A binder for the regulatory protein RecX from Nitrospirota faces a mixed chemical problem. The site is largely helical, with hydrophobic side chains lying among charged and polar groups, and any polar group that gives up its water on binding needs a new partner. Our binder is a nanobody of 123 residues. All structures here, and all judgments of whether binding rises, falls or holds, come from computation rather than measurement.

The target sequence: MTSSSRLKVSSPQRTSGGLVEILAEARVKRSLELTGSPAEIKTAAIRLLSYRARSRKELAEKLQLKGFDRRQIEEVIKLLETAGLINDRALAADLLRYAVERKSLGAKGIRMFLAGRGIDRELIDKTMAGHSPESEENAALGFAEKKLRTLKKYPPDVVKRKLWGMLQRRGFSSGVIHKTISSVL

The starting nanobody: QVQLVESGGGLAQAGGSLRLSCAASGRTSSIILVAWFRQPPGKEREFVAAGLWSDGSTYYADSVKGRFTISRDNAKNTVYLQMNSLKPEDTAVYYCAARVPRRGGPGGGYIYWGQGTQVTVSS

The two are predicted to dock like this:
């Protein structure tokens, strides 16, 4: 048994017990310190939301990593949703627009991006249903036109191969890639 | 669409007080949350306090609870941070930040940051 007296914790009634009792008391105190009140959970959540908009899932995961109780996290998240501080539907729409306009991602790339921000599969599907094939084609064309300025120094077959790879890594479908390359070469 | 300007920073003695202001302009009616952050010398930016626009509730970091008070004046579109019982550890650049919905939805949107105001607390 290790020196158990230095593991004493704050308790209204102490018993002179062995290391097991001291460790049990320390474990209980640590658990209580990690399972905050609803007010503490709400404060942590507001801190996280003050940095950026977050999905329900991302926020819940970050709060769980801080050691808060799962049931209490869900209650706080419901309050924050009612207050409008969490809205996965609005976030998914904003992320879709950002992925298309700023990141030039194809449909597969957009799905991966939304999933990485904690948007669930059903909501991704609903969000992507509003994403037009024209929007994906325009993003691919815009990306390709930008890259051609640096690729023109290569032979045409090399340009085609390089551009295909770039578009594929961004998650454009083969049909969109083929159409895009045919339009710009 | 929202501009934030901090003011009221400066030098204070330990135990003293300062009041920071964060004046908001532009589309301020869509602000849903205002927060204060600070960056101590050589450290990462850290949360200080936040106020929700919807119900006026306030939230504080443990290190400032009981000493700092966030408030607002809706007529002036200004958020305040009253800092009492200042300590040398409160020395930092203080920033205000606002969450604003991008397309009217409350869950998405941008974070707007002010340029910051220096607070220095001497012992």
């Amino acid at each position: 048994m290790t020196s158990s007296s230095r593991l004493k914790v704050s308790s209204p009634q102490r018993t002179s017990g062995g290391l097991v009792e001291i460790l049990a008391e320390a474990r209980v105190k640590r658990s209580l310190e990690l399972t905050g009140s609803p007010a503490e959970i709400k404060t942590a959540a507001i801190r996280l939301l003050s940095y950026r908009a977050r999905s329900r899932k991302e926020l819940a995961e970050k709060l769980q990593l801080k050691g808060f109780d799962r049931r209490q996290i869900e209650e706080v998240i419901k309050l924050l949703e009612t207050a409008g501080l969490i809205n996965d539907r609005a976030l998914a729409a904003d992320l879709l627009r950002y992925a298309v306009e700023r990141k030039s991602l194809g449909a597969k790339g957009i799905r991966m991006f939304l999933a990485g921000r904690g948007i669930d599969r059903e909501l991704i599907d609903k969000t992507m249903a509003g994403h037009s094939p024209e929007s994906e084609e325009n993003a691919a064309l815009g990306f390709a036109e930008k890259k051609l300025r640096t690729l023109k120094k290569y032979p045409p077959d090399v340009v085609k191969r390089k551009l295909w790879g770039m578009l594929q890594r961004r998650g454009f479908s083969s049909g969109v890639i083929h159409k895009t390359i045919s339009s710009v070469l | 669409q929202v501009q934030l300007v901090e003011s009221g920073g400066g030098l204070a003695q330990a135990g003293g007080s300062l009041r920071l202001s964060c004046a908001a302009s532009g589309r301020t009616s869509s602000i849903i949350l205002v927060a204060w952050f600070r960056q101590p010398p050589g450290k990462e930016r850290e949360f200080v306090a936040a106020g929700l626009w919807s119900d006026g509730s306030t939230y504080y970091a443990d290190s400032v609870k009981g000493r700092f008070t966030i408030s607002r004046d809706n007529a002036k579109n200004t958020v305040y941070l009253q800092m009492n019982s200042l300590k040398p550890e409160d020395t930092a650049v203080y920033y205000c930040a606002a969450r604003v919905p991008r397309r009217g939805g409350p869950g998405g949107g941008y974070i707007y940051w002010g340029q910051g105001t220096q607070v220095t607390v001497s012992s």

Numbering runs sequentially along each chain, not by an antibody scheme. At the start, the binder's Ile32 and Leu33 in CDR1 and Leu52 in CDR2 gather around target Leu85, while Tyr59 in CDR2 covers target Lys42, Thr43 and Ile46. Framework Phe37 lies against target Ser50 and Tyr51, framework Phe47 against target Arg47, and Arg99 in CDR3 against target Ala53. Each round makes substitutions in the parent, the best binder so far, and is compared with it.

Round 1 makes Ala50Glu/Arg99Gln/Arg102Phe, and the variant is predicted to bind the target worse. Binder Ala50 only grazes target Ile46 and Ser50, Arg99 rests on target Ala53, and Arg102 has no settled partner. A carboxylate beside Ile46 may be costly, but the variant cannot be placed reliably, so the cause stays open.

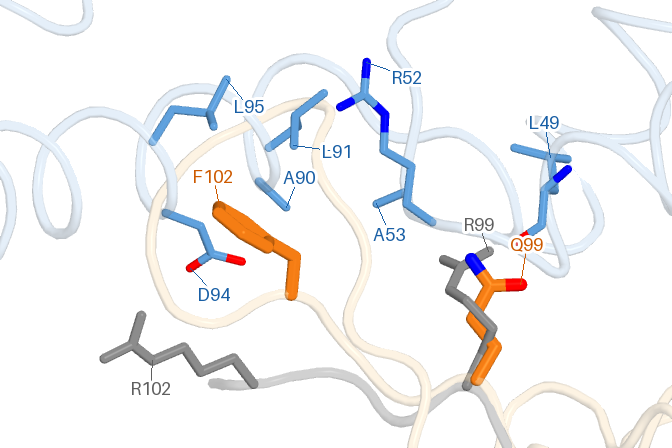
Arg102Phe and Arg99Gln overlaid on the parent's pose near target Arg52, Ala53 and Asp94, with old side chains gray, new ones orange and target residues blue. The close-ups each come from a single predicted structure, whose polar contacts are dashed; the text follows the consensus of the predictions, so the two can differ.

In round 2, with Arg99Lys/Arg102Thr/Arg103Ile, the predicted interaction suffers. Of these arginines only Arg99 has a steady contact, with target Ala53. Lysine keeps its charge but lacks the flat guanidinium group, which may matter, though no dependable pose emerges. The starting design remains the parent.

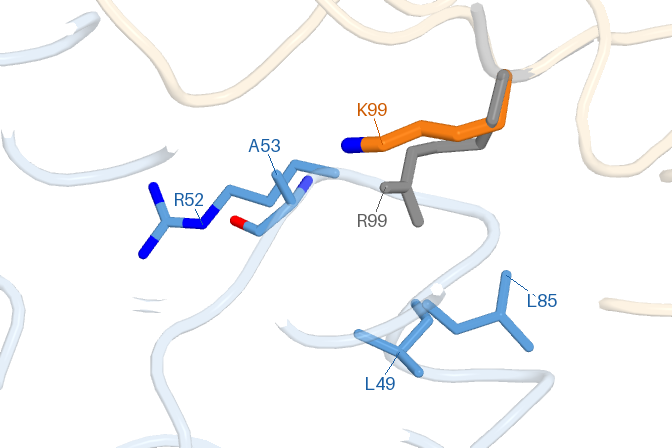
Arg99Lys overlaid on the parent's pose beside target Leu49, Arg52, Ala53 and Leu85.

Round 3, Arg103Gly, leaves the binder's modelled hold tighter. The arginine has no steady partner, and the glycine just brushes target Asp94. So light a contact explains little; perhaps losing the side chain lets CDR3 settle more easily. This variant becomes the parent.

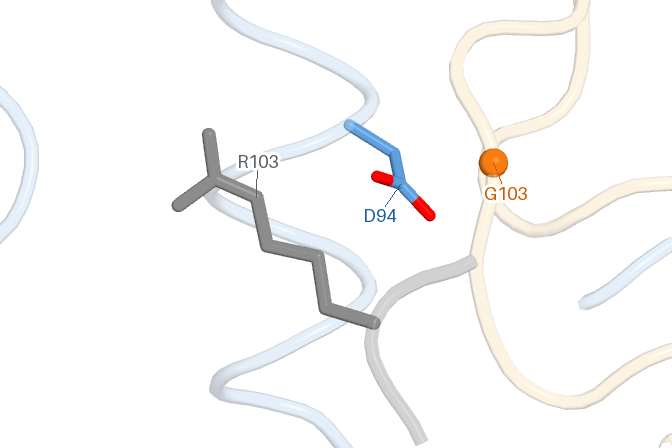
Arg103Gly near target Asp94, with the old binder laid onto the new pose.

Carrying Gly108Pro in round 4, the nanobody is predicted to be a weaker binder. Gly108 skims target Ala53, Leu91, Asp94 and Leu95, whereas proline leans on target Tyr98 and the pose shifts. Binder Ile32 gains target Gly84 and binder Tyr110 hydrogen-bonds to target Asp94, but the backbone of binder Gly109 loses its bond to that aspartate. In this version of the loop, the rearrangement apparently costs more than it returns.

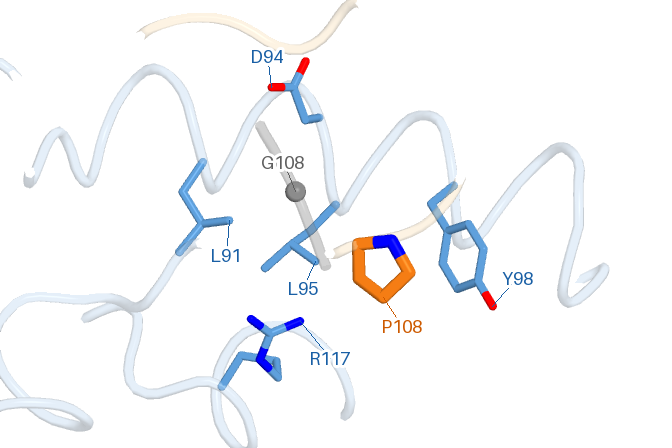
Gly108Pro among target Leu91, Asp94, Leu95, Tyr98 and Arg117.

Round 5, Tyr59Leu/Arg99Val/Pro106Trp, is expected to leave the binder far less able to bind. In the parent, Tyr59 spans target Lys42, Thr43 and Ile46, Pro106 meets target Tyr98, and Arg99 now hydrogen-bonds to the backbone of target Leu49. Valine's side chain cannot make that bond and leucine offers less surface than tyrosine, but without a trustworthy pose these are only candidate causes.

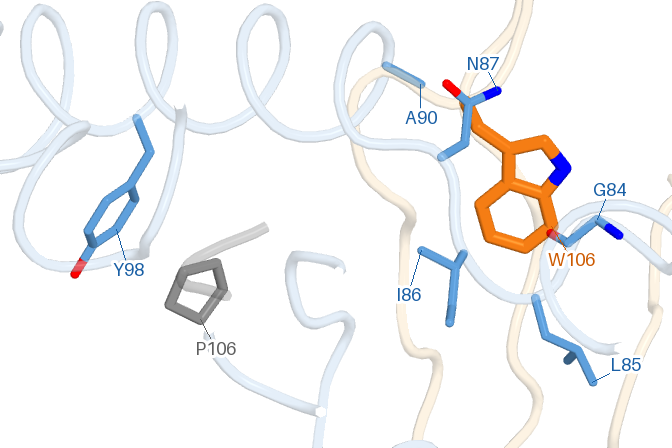
Pro106Trp overlaid on the parent's pose, with target Leu85, Asn87, Ala90 and Tyr98.

If Leu33Phe/Arg99Tyr/Gly104His is introduced, as in round 6, binding is predicted to weaken sharply. Binder Leu33 sits against target Ser50 and Leu85, and Gly104 passes close to target Asp94 and Arg97. Rings here and in place of Arg99 may crowd the interface, although the model settles on no clear arrangement.

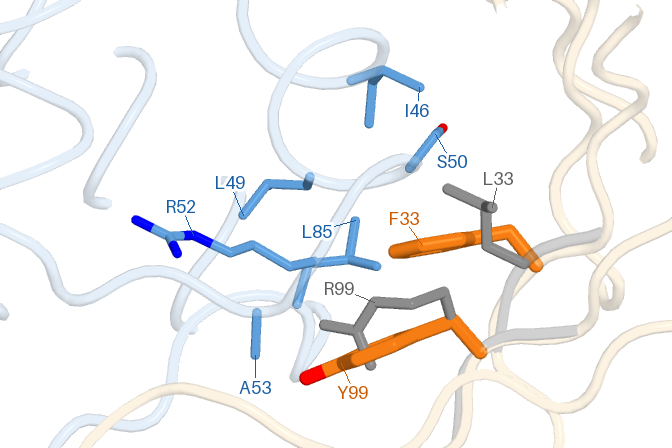
Arg99Tyr and Leu33Phe overlaid on the parent's pose near target Ile46, Leu49, Ser50 and Leu85.

The round 7 variant, Leu33Asn/Arg99Leu/Gly103Arg/Ile111Leu, is computed to bind far worse. It puts a polar amide where leucine meets target Leu85, removes the hydrogen-bonding side chain of Arg99 and reverses round 3. Binder Ile111 has only glancing contact with target Ser50 and Tyr51. The pose is uncertain, and the effects cannot be separated.

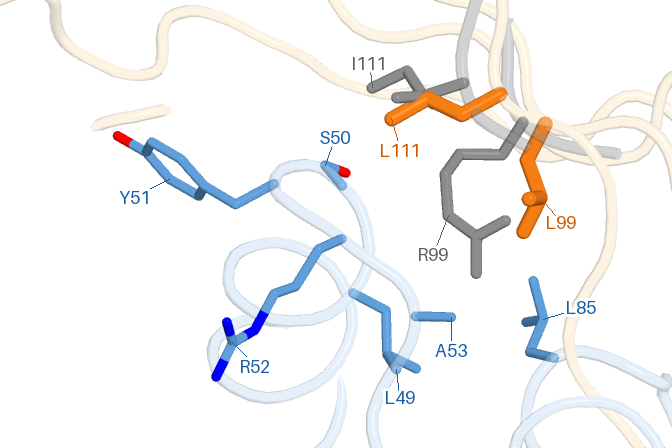
Arg99Leu and Ile111Leu overlaid on the parent's pose along target Leu49, Ser50, Tyr51 and Ala53.

With Ala35Lys in round 8, the modelled interaction suffers badly. This CDR1 alanine lies just within reach of target Ser50. No reliable pose results, but since the substitution stands alone we can infer that a long, charged side chain suits this spot poorly. A residue that makes little contact may still have little room.

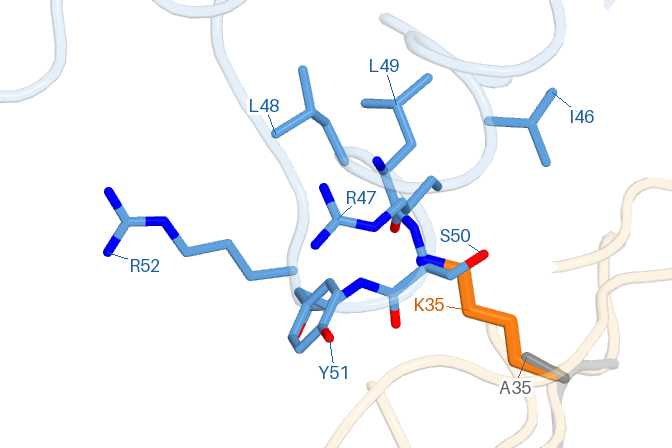
Ala35Lys overlaid on the parent's pose facing target Ile46, Arg47, Ser50 and Tyr51.

Round 9, Tyr110Asp, leaves the predicted hold about as it was. The tyrosine has no steady partner, and the aspartate grazes target Ala53. As the pose shifts, binder Arg102 gains target Ala90, while binder Leu33, Leu52 and Arg99 lose target Ser50, Ile46 and Ala53 respectively. The ring seems dispensable, but the parent is retained.

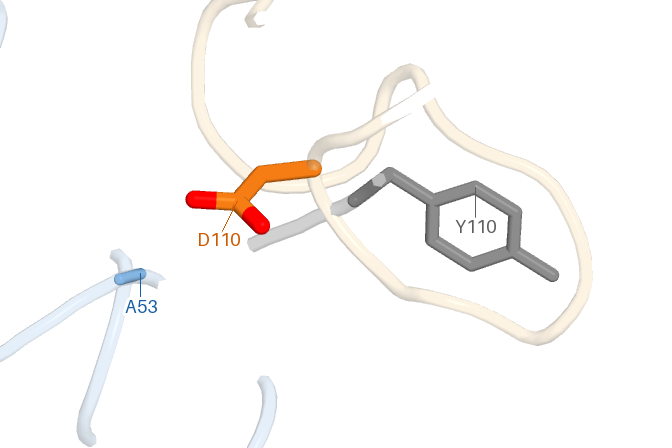
Tyr110Asp beside target Ala53.

Carrying Leu52Lys/Tyr59Glu/Gly108Met in round 10, the nanobody is expected to be a much weaker binder. Binder Leu52 bridges target Ile46 and Leu85, and Tyr59 also covers Ile46, so charges replace the cover of a hydrophobic patch. That is a plausible penalty, though methionine also adds bulk near target Leu91 and Leu95, and no convincing pose is found.

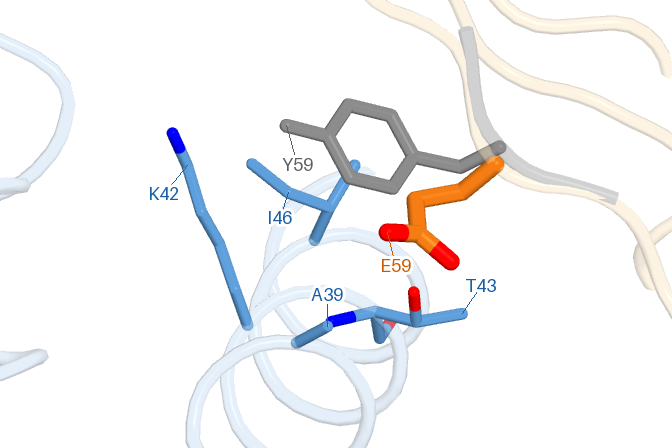
Tyr59Glu overlaid on the parent's pose beside target Ala39, Lys42, Thr43 and Ile46.

Round 11, Leu33Ala, is predicted to leave the binder far less able to bind, and yields no secure pose. A methyl group presumably cannot fill the space leucine occupies against target Ser50 and Leu85. This lone substitution shows that the side chain matters to the prediction even though it offers no hydrogen bond.

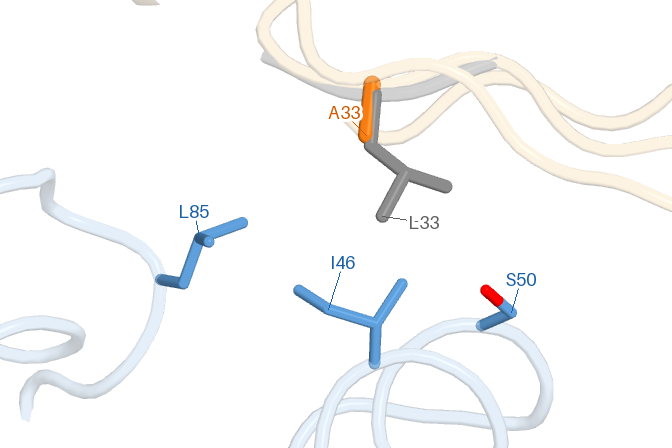
Leu33Ala overlaid on the parent's pose near target Ile46, Ser50 and Leu85.

If Leu52Tyr/Pro101Leu/Pro106Trp is introduced, in round 12, computed binding falls steeply. A larger ring replaces the leucine against target Ile46 and Leu85, and CDR3 loses prolines that skim target Gly84 and rest on target Tyr98. Crowding or a changed loop shape could be responsible; the modelled complex is too uncertain to say.

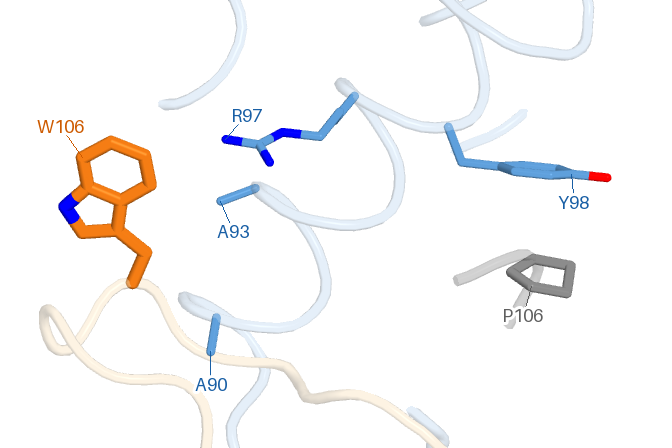
Pro106Trp overlaid on the parent's pose near target Ala90, Ala93, Arg97 and Tyr98.

The round 13 variant, Gly104Ser/Gly109Ile/Ile111Asp, is predicted to bind worse. Binder position 109 trades its backbone hydrogen bond to target Asp94 for a nonpolar contact with target Leu49, while Ser104 and Asp111 lose their predecessors' light contacts. The pose shifts, parting binder Leu52 from target Ile46 and binder Arg99 from target Ala53. The new contact seems poor compensation.

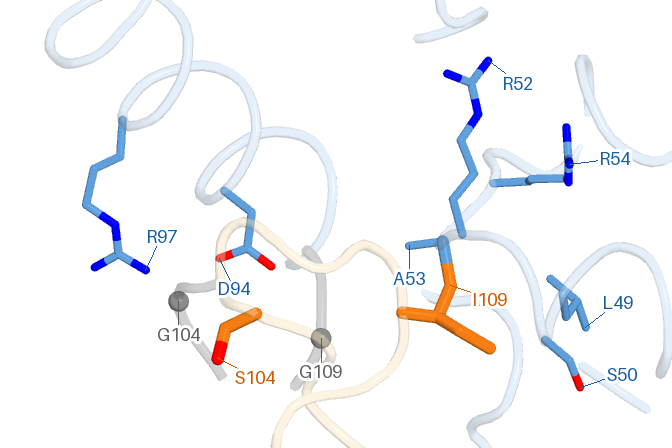
Gly109Ile and Gly104Ser with target Leu49, Ala53, Asp94 and Arg97, the old binder laid onto the new pose.

With Tyr59Arg/Arg99Met/Gly104Leu/Gly107Lys in round 14, the predicted interaction suffers greatly. Binder Tyr59 lies on target Lys42, and the backbone of Gly107 hydrogen-bonds to target Arg117, so both new positive charges would approach positive groups. Repulsion is a reasonable guess, but Arg99 and Gly104 change too, and the variant has no well-defined placement.

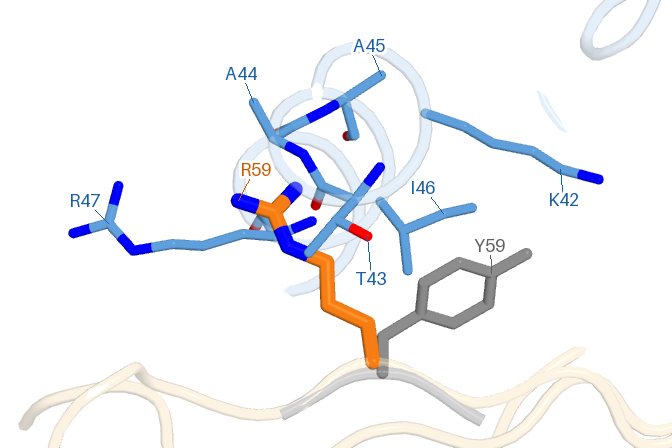
Tyr59Arg overlaid on the parent's pose along target Lys42, Thr43, Ile46 and Arg47.

Round 15, Leu52Ile/Pro101Ser/Gly107Asp, leaves the modelled hold tighter. Binder Ile52 keeps target Ile46 and Leu85, and position 101 moves from brushing target Gly84 to brushing target Asp94. Binder Asp107 preserves the backbone bond to target Arg117 and adds a salt bridge with target Arg52, although binder Gly109 loses its bond to Asp94. An acid between arginines is an appealing explanation, but it is not tested alone. All three substitutions pass into the new parent.

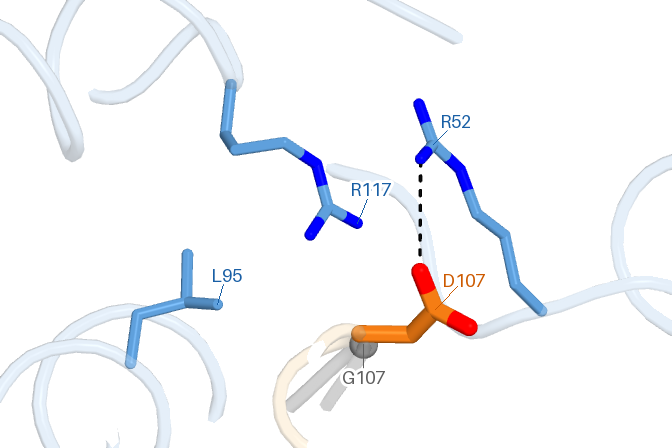
Gly107Asp with target Arg52, Leu95 and Arg117.

Carrying Arg99Met/Asp107Pro/Gly108Pro in round 16, the nanobody is computed to be a weaker binder. Met99 contacts target Leu49, Ala53 and Leu85 but gives up the hydrogen bond to Leu49. Pro107 meets target Tyr98 at the cost of the bonds to target Arg52 and Arg117, and Pro108 only grazes Arg52. Binder Leu33 gains target Ile46 and Leu85, while binder Phe47 loses target Tyr51. The added nonpolar contact apparently fails to repay the lost polar bonds.

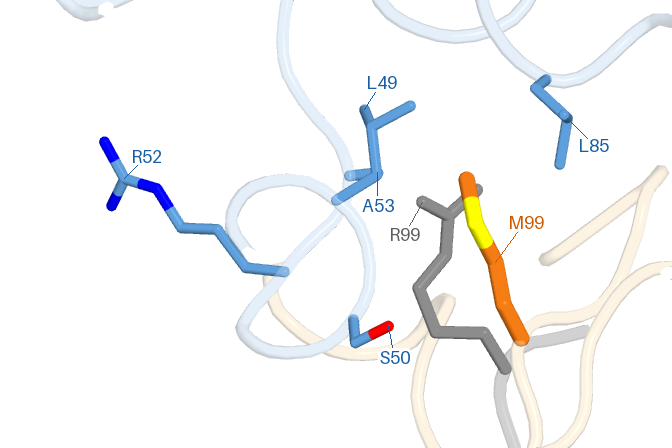
Arg99Met beside target Leu49, Ser50, Arg52, Ala53 and Leu85.

Round 17, Ile52Lys/Arg99Asn/Asp107Phe/Ile111Met, is expected to leave the binder much less able to bind. It places charge against target Ile46 and Leu85, shortens the side chain that reaches target Leu49, removes the acid paired with target Arg52, and alters a marginal contact with target Tyr51. Any of these could contribute, and no credible pose distinguishes them.

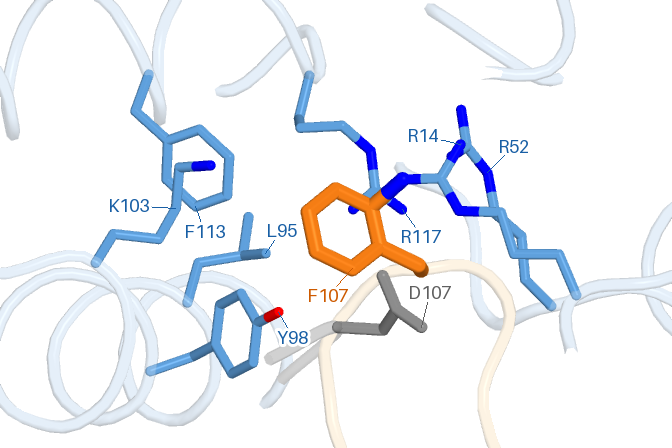
Asp107Phe with target Arg52, Leu95, Tyr98 and Arg117.

If Arg102Ser/Gly108Pro/Tyr110Asp/Ile111Ala is introduced, in round 18, binding is predicted to improve greatly. Ser102 hydrogen-bonds to target Asp94, which the arginine only brushed, and Pro108 nestles against target Asp94, Leu95 and Tyr98, where glycine made light contact. Asp110 grazes target Tyr51 and Arg52. Binder Ala111 and Gly109 form backbone-to-backbone hydrogen bonds with target Tyr51 and Ala53 respectively. Binder Asp107 bonds to target Tyr98 and binder Arg99 gains contact with target Leu49, while binder Phe47 lets go of target Ser50 and Tyr51. Smaller side chains may let the backbones approach, but no single substitution can claim the gain. Recall that, in an earlier parent, Gly108Pro alone was unfavorable and Tyr110Asp neutral: context appears to matter.

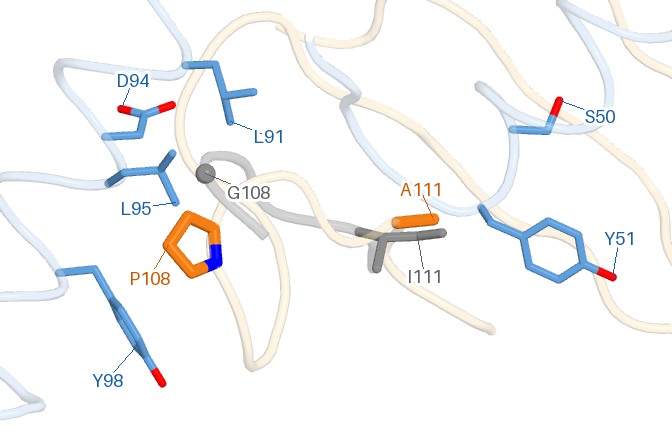
Gly108Pro and Ile111Ala with target Ser50, Tyr51, Asp94, Leu95 and Tyr98.

This variant is the best overall, with a confidently modelled interface and far better predicted binding than the start. It carries Leu52Ile/Pro101Ser/Arg102Ser/Arg103Gly/Gly107Asp/Gly108Pro/Tyr110Asp/Ile111Ala.

Its sequence: QVQLVESGGGLAQAGGSLRLSCAASGRTSSIILVAWFRQPPGKEREFVAAGIWSDGSTYYADSVKGRFTISRDNAKNTVYLQMNSLKPEDTAVYYCAARVSSGGGPDPGDAYWGQGTQVTVSS

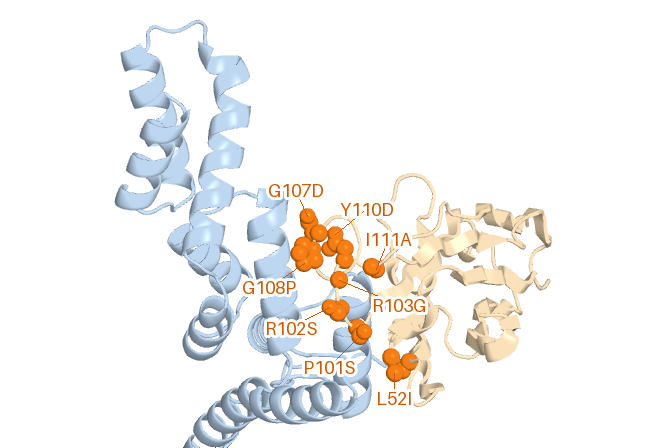
The final complex, with the target pale blue, the binder pale orange and side chains that differ from the start as orange spheres.

What, then, does this target want? Around target Ile46, Ser50 and Leu85, the predictions favor medium-sized aliphatic side chains on the binder: Ile32, Leu33 and Ile52, with a small residue at 35. They favor keeping binder Tyr59 over target Lys42, Thr43 and Ile46, and framework Phe37, Phe47 and Trp113 against target Arg47, Ser50 and Tyr51. Binder Arg99 ends up hydrogen-bonded to the backbone of target Leu49 and Arg52; every variant replacing it fares worse, though none changes it alone.

Elsewhere in CDR3 the predictions favor compact residues: Ser102 and Gly103 bonding to target Asp94, Gly109 and Ala111 pairing with the target backbone, and, in this company, Pro108 against target Leu95 and Tyr98. Binder Asp107 fits too, although its steady partner in the final model is target Tyr98 rather than Arg52. The predictions argue against trimming Leu33 to alanine or putting lysine at 35 and, less directly, against charge at binder positions 52 and 59 or bulky additions to the middle of CDR3.